# Designing a nanobody against a bacterial RNA-binding protein

A leucine stood out on the target, a hydrophobic foothold on a strand otherwise flanked by acidic side chains. The target was a bacterial RNA-binding protein, possibly a single domain of it, and the binder was a nanobody. Nothing here was measured: the structures and the effects of every change were predicted.

Target sequence: MYTLEYMTNKRKGERVDILLKKLQIVKSREKAKHACENGRVFVNDTRVKASRIVNSGDTIRLTLNQKDVLYEIIDIPELKNIKKSDVMKYYKIVGENE

Starting nanobody: QVKLEESGGGSVQAGGSLRLSCAASGHTGSFDVAGWFRQVPGKEREGVARILRKFGYPWYADSVRDRFTISQDNAKNTVYLQMNSLKLEDTAIYYCTLAPAPDEDDPSTYGVWGQGTQVTVSS

Predicted complex (target, then binder):
């Protein structure tokens, strides 16, 4: 049961598995997909599949064995490859727990 | 079995403030999200604010952003909604809820709801 309204304005976005890899949050797309399959990836507080489209302003929670991290997505990169020094233009960490 | 009890509602003049409380009894560890919804009779229930309990990360509806603040005291199993600069359109029954994170392919995940507390804003 969802009590929240659907967003009717689809924004240009990116699949969560690709985005996690592009932003170097995970080492590979396969690792991102595996995290989704194991229920470790949440977008806007909802557990999602690897194909979930993420837009600017969304949050991603990623639960790895050692900690949970909450990311706020600032912008969606258009480039396939992002310099390591530029990844922080696209997200910020808004929470961490062990 | 978790139960929620809201308090803090009442009547207030426009521009005034109220603080709602939602005390949970029972084991709440399976619930990722606490939130407040409101309903005006004859209209659909709408989300007002929610907090991701593990992080204390809030979300607010646009209509209440910058006026309402959600917070929590996990030691007391209590969630709060501070409502400032109240407007006539904030008049509603306010419900608190605790819920697990839903699965996008199976939204049937149930939360627990309070019975509601009336907030009435007058001019």

Numbering runs sequentially along each chain, without an antibody scheme. That leucine, target Leu70, lay under the nanobody's CDR2 loop, while CDR3 followed a target loop running from Thr46 to Lys49. Each mutant was built on the baseline, the best design so far, and compared with it. All changes were to the nanobody.

## Phenylalanine 55 to alanine, proline 102 to leucine

This mutant ranked far lower and had no reliable binding pose. In CDR2, Phe55 had covered target Arg61, Asp68, Leu70, Gly95 and Glu96, a span alanine could hardly fill. In CDR3, Pro102 had rested on target Thr46 and shared a backbone hydrogen bond with Arg47. Either change could have contributed.

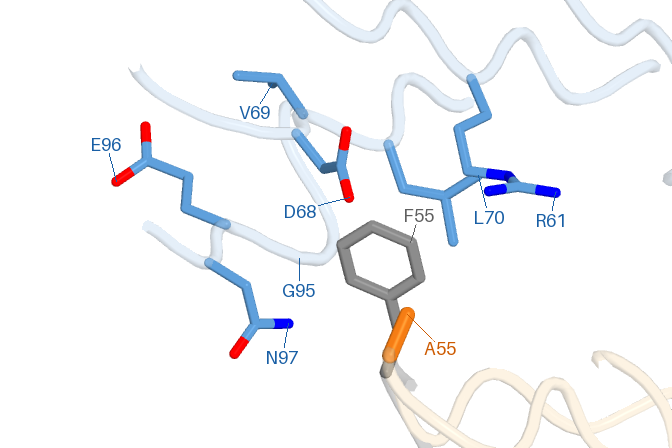
Phenylalanine 55 to alanine, laid onto the baseline pose near target Arg61, Asp68 and Leu70, with the old side chain gray, the new one orange and target residues blue. In every panel, a dashed line is a polar contact in that particular model; the discussion ignores those that don't recur across predictions.

## Leucine 52 to threonine, lysine 54 to arginine

These CDR2 changes were predicted to be very harmful, leaving the pose uncertain. Leu52 had touched target Leu70, while Lys54 had formed a salt bridge with target Asp68 and a backbone hydrogen bond to Asn97. Threonine offered less hydrophobic surface, and arginine kept the charge but altered its geometry.

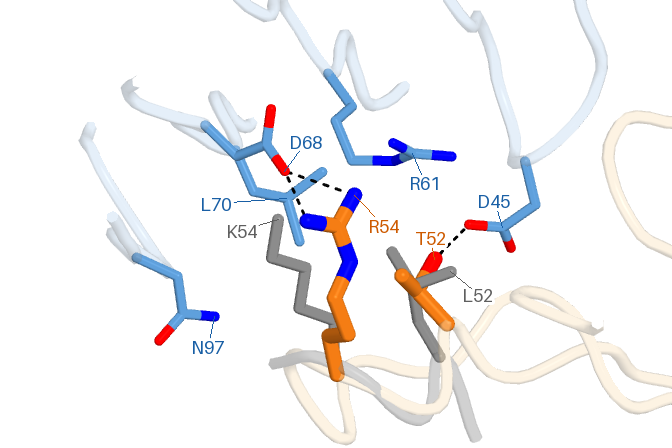
Leucine 52 to threonine and lysine 54 to arginine, with target Asp68, Leu70 and Asn97.

## Arginine 50 to leucine, phenylalanine 55 to leucine

The prediction was for much weaker binding, with no dependable pose. Leucine could not reproduce the salt bridge from CDR2's Arg50 to target Asp45. At position 55 it stayed hydrophobic but lacked the flat ring that had lain across the target's strands.

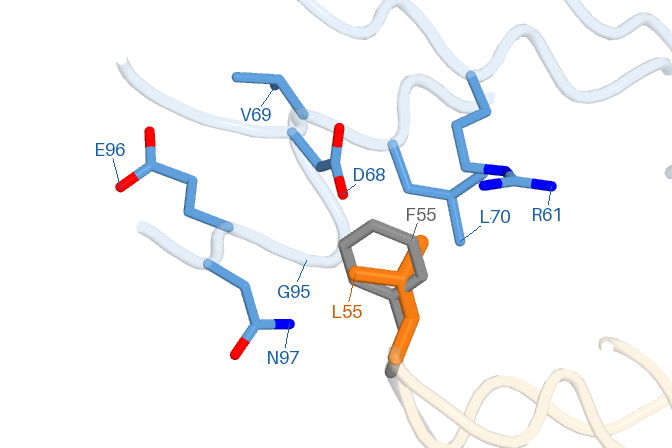
Phenylalanine 55 to leucine, laid onto the baseline pose near target Leu70, Gly95 and Glu96.

## Aspartate 32 to glutamate, phenylalanine 55 to asparagine

The pair ranked far below the baseline and could not be placed with confidence. Glutamate preserved the charge that CDR1's Asp32 had paired with target Arg61. Putting a small polar asparagine beside target Leu70 was the more drastic change, and plausibly the costlier.

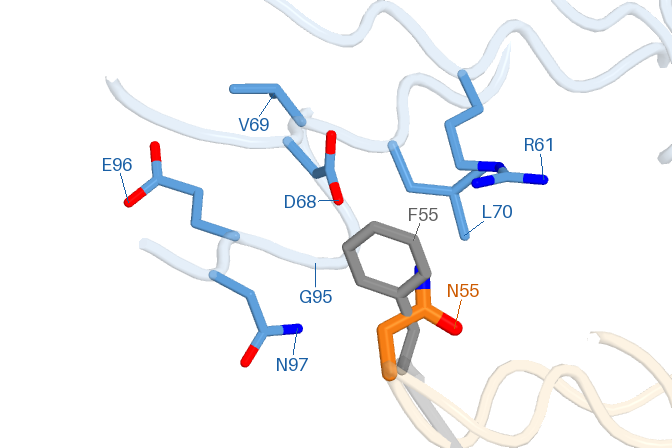
Phenylalanine 55 to asparagine, laid onto the baseline pose near target Arg61, Asp68 and Leu70.

## Phenylalanine 55 to leucine, tyrosine 57 to leucine

Replacing both CDR2 rings was predicted to weaken binding greatly, and no convincing pose emerged. Tyr57 had lain against target Thr59, Leu70 and Val94 while hydrogen bonding to Glu72. Leucines supplied neither the broad faces nor the hydroxyl, suggesting that hydrophobicity alone was insufficient.

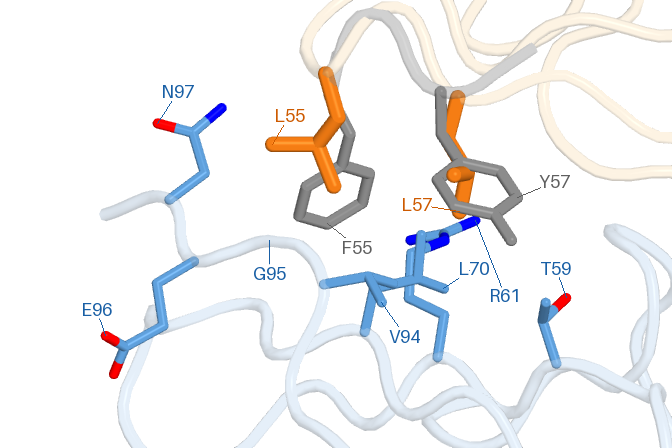
Phenylalanine 55 and tyrosine 57 each changed to leucine, with target Thr59, Leu70 and Val94.

## Lysine 54 to arginine, aspartate 103 to glutamate

This mutant ranked much lower, without a trustworthy pose. Lys54 had paired with target Asp68, and CDR3's Asp103 with target Arg47. Both charges were conserved, so the extra length or altered shape may have spoiled at least one pairing.

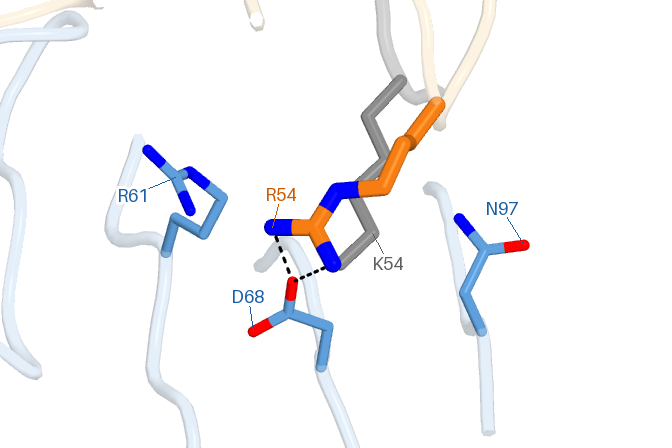
Lysine 54 to arginine, with target Arg61, Asp68 and Asn97.

## Leucine 52 to histidine, threonine 109 to tryptophan

The two changes were predicted to be harmful, and the pose became unreliable. Histidine put a polar ring where Leu52 had met target Leu70. Thr109 in CDR3 had made no consistent target contact, although a bulky tryptophan could have disturbed its loop.

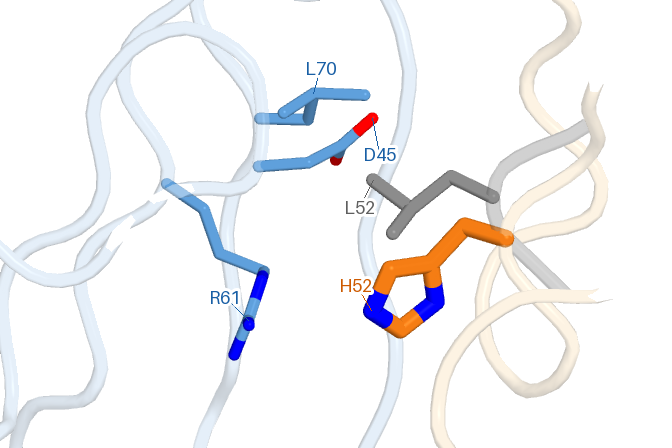
Leucine 52 to histidine, with target Asp45, Arg61 and Leu70.

## Valine 33 to isoleucine, glycine 111 to alanine

This mutant ranked higher and became the baseline. In CDR1, isoleucine only grazed target Asp45, as valine had, and CDR3 position 111 still made no lasting contact. Elsewhere, the nanobody's Asp103 added packing to its salt bridge with target Arg47. The contacts explained little, though slightly larger side chains may have steadied the loops.

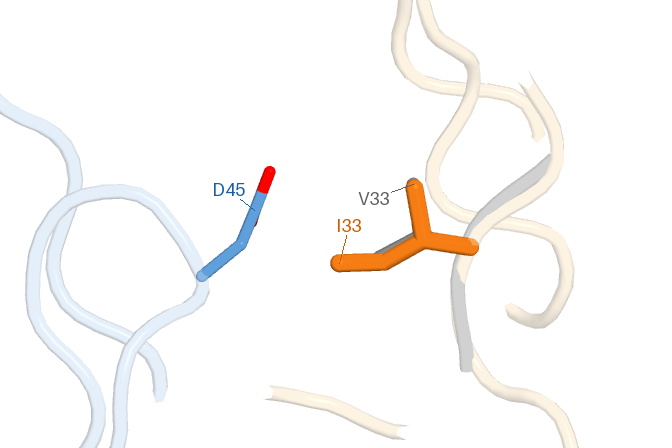
Valine 33 to isoleucine, with target Asp45.

## Isoleucine 33 to glycine, proline 102 to valine

Together these were predicted to weaken binding. Glycine lost the light touch on target Asp45, and the nanobody's Asp32 now sat near that like charge. Val102 kept proline's contacts and added a backbone hydrogen bond to target Asp45. Repulsion or a looser CDR1 may have outweighed that bond.

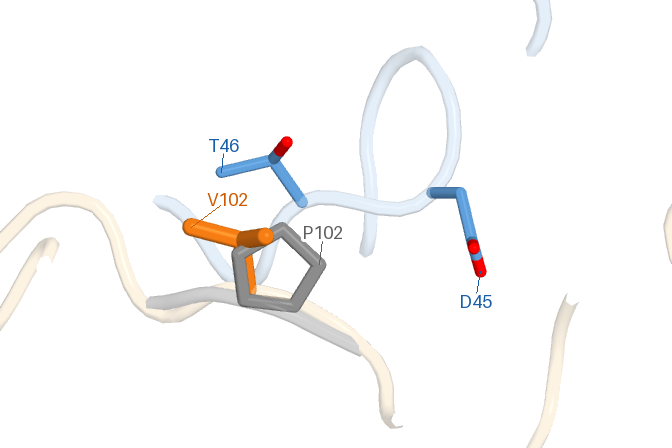
Proline 102 to valine, with target Asp45 and Thr46.

## Lysine 54 to phenylalanine, alanine 101 to tyrosine

The mutant fell far down the ranking and yielded no credible pose. Phenylalanine removed the positive charge facing target Asp68. In CDR3, Ala101 had already reached target Phe42 with just a methyl group, so tyrosine may have been too large.

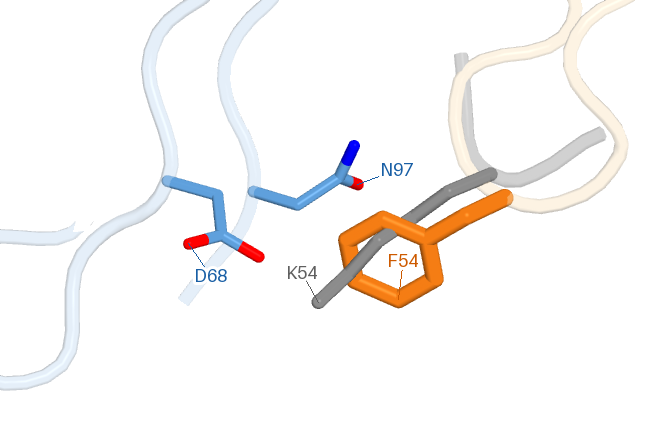
Lysine 54 to phenylalanine, with target Asp68 and Asn97.

## Arginine 50 to tyrosine, aspartate 103 to threonine

This combination was predicted to be strongly harmful, and its placement was uncertain. Neutral side chains could sustain neither the salt bridge from Arg50 to target Asp45 nor that from Asp103 to target Arg47. Which loss mattered more remained unresolved.

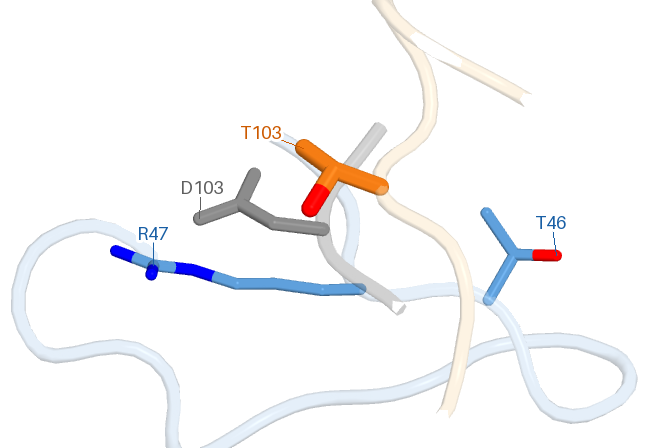
Aspartate 103 to threonine, with target Thr46 and Arg47.

## Glycine 56 to serine, proline 102 to phenylalanine

These changes were predicted to strengthen binding, and both were carried forward. Phe102 kept the contacts with target Thr46 and Arg47, and added packing and a backbone hydrogen bond with Asp45, which the nanobody's Leu52 stopped touching. Unlike proline, phenylalanine has a backbone NH to donate, but so did valine, so the ring may also have mattered. CDR2 position 56 stayed clear of the target, although an indirect benefit from serine remained possible.

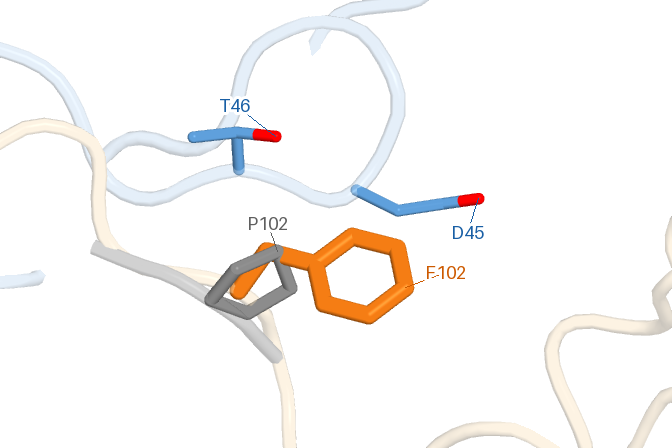
Proline 102 to phenylalanine, with target Asp45 and Thr46.

## Aspartate 32 to glutamine, alanine 101 to proline

The pair was predicted to be helpful and joined the baseline. Gln32 replaced the salt bridge to target Arg61 with a hydrogen bond, while Pro101 met target Phe42 as alanine had. Glutamine may have eased repulsion near target Asp45, and proline may have stiffened CDR3, but neither was tested alone.

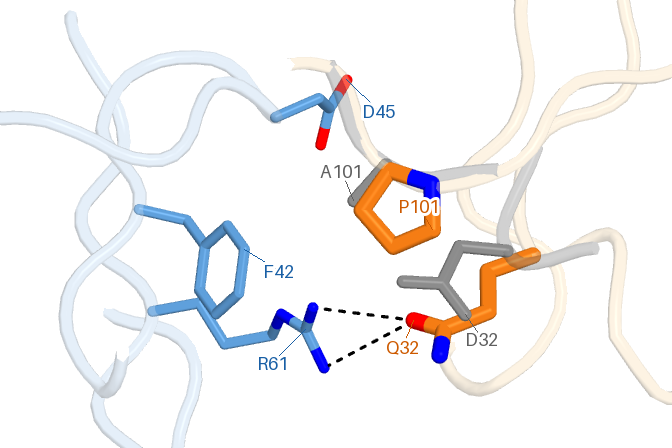
Aspartate 32 to glutamine and alanine 101 to proline, with target Phe42, Asp45 and Arg61.

## Lysine 54 to threonine, phenylalanine 102 to leucine

This mutant ranked lower. The short, neutral Thr54 lost the salt bridge and only brushed target Asp68 and Asn97. Leu102 retained the backbone hydrogen bonds and the contact with target Thr46, but no longer packed against Asp45. Both losses could have counted.

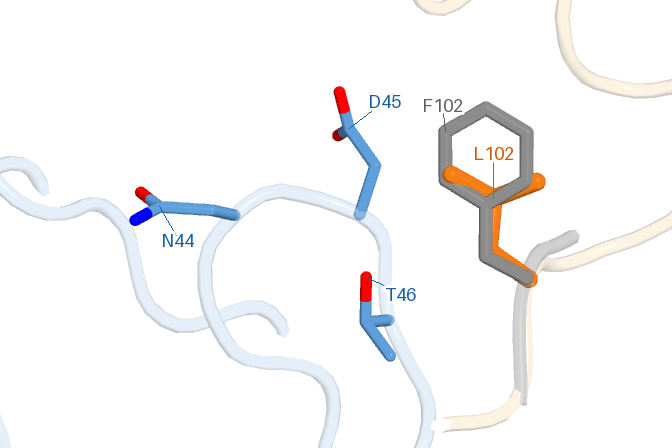
Phenylalanine 102 to leucine, with target Asn44, Asp45 and Thr46.

## Phenylalanine 55 to arginine, aspartate 103 to asparagine

Binding was predicted to weaken sharply, with no reliable pose. Despite the nearby target acids Asp68 and Glu96, arginine was probably a poor substitute for a ring resting on Leu70 and Gly95. Asn103 also gave up the charge that had paired with target Arg47.

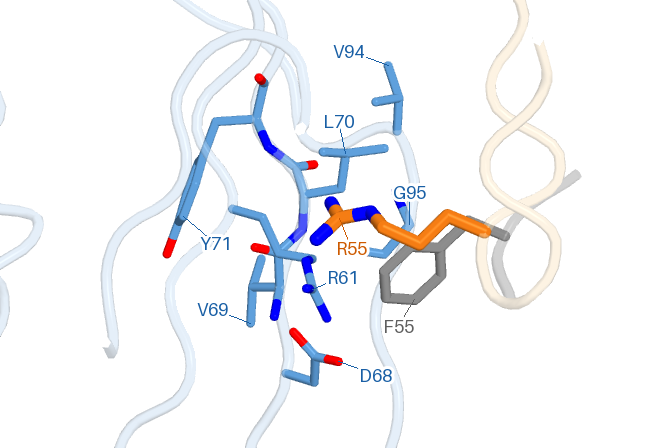
Phenylalanine 55 to arginine, laid onto the baseline pose near target Asp68, Leu70 and Gly95.

## Leucine 52 to tyrosine, phenylalanine 102 to glycine

The mutant ranked far below the baseline. Tyr52 lay against target Asp45 instead of Leu70, and the nanobody's Arg50 lost a hydrogen bond to the backbone of target Asn44. Gly102 kept its backbone hydrogen bonds but lost the packing on target Asp45 and Thr46, suggesting that those bonds could not make up for lost side-chain fit.

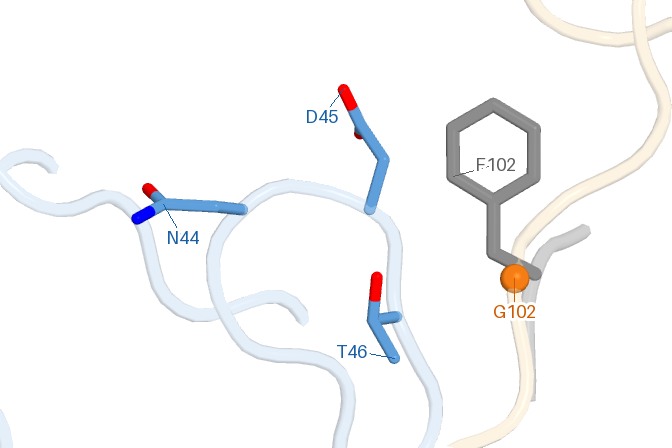
Phenylalanine 102 to glycine, with target Asn44, Asp45 and Thr46.

## The final design

The best design carried Gln32, Ile33, Ser56, Pro101, Phe102 and Ala111. It ranked far higher than the start, although confidence in its predicted interface was only moderate.

Final nanobody: QVKLEESGGGSVQAGGSLRLSCAASGHTGSFQIAGWFRQVPGKEREGVARILRKFSYPWYADSVRDRFTISQDNAKNTVYLQMNSLKLEDTAIYYCTLAPPFDEDDPSTYAVWGQGTQVTVSS

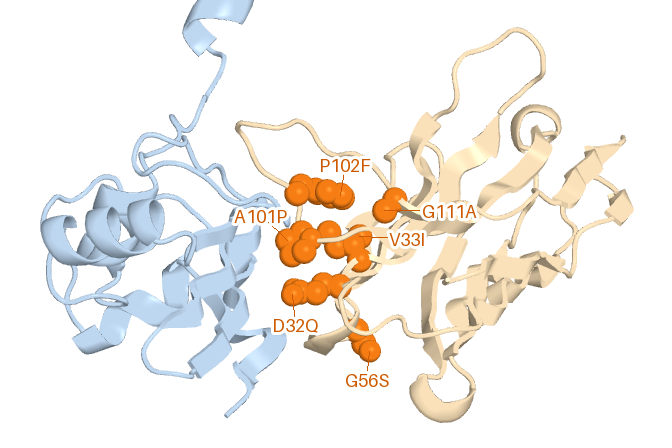
The final complex, with the target pale blue, the nanobody pale orange and side chains that differ from the start as orange spheres.

## What this target wanted from a binder

Since changes always came in pairs, the preferences at individual positions were inferences. Around target Leu70, the predictions favored the nanobody's aliphatic Leu52 and aromatic Phe55 and Tyr57, with the tyrosine hydroxyl reaching target Glu72.

They also favored matched charges: nanobody Arg50 with target Asp45, Lys54 with Asp68, and Asp103 with Arg47. The nanobody's Glu104 and Asp105 paired with target Arg52 and Lys49 respectively, but were never varied. Near target Arg61, a neutral hydrogen-bonding glutamine at position 32 appeared sufficient.

Along the target loop, the best models had a compact residue at nanobody position 101 against target Phe42. Position 102 combined a free backbone NH with an aromatic ring covering target Asp45 and Thr46.

The predictions argued against giving up the CDR2 rings, replacing Leu52 with a polar or bulky residue, or stripping positions 33 and 102 down to glycine. They also discouraged changes at 50, 54 and 103, where even the mutants that conserved charge ranked far lower.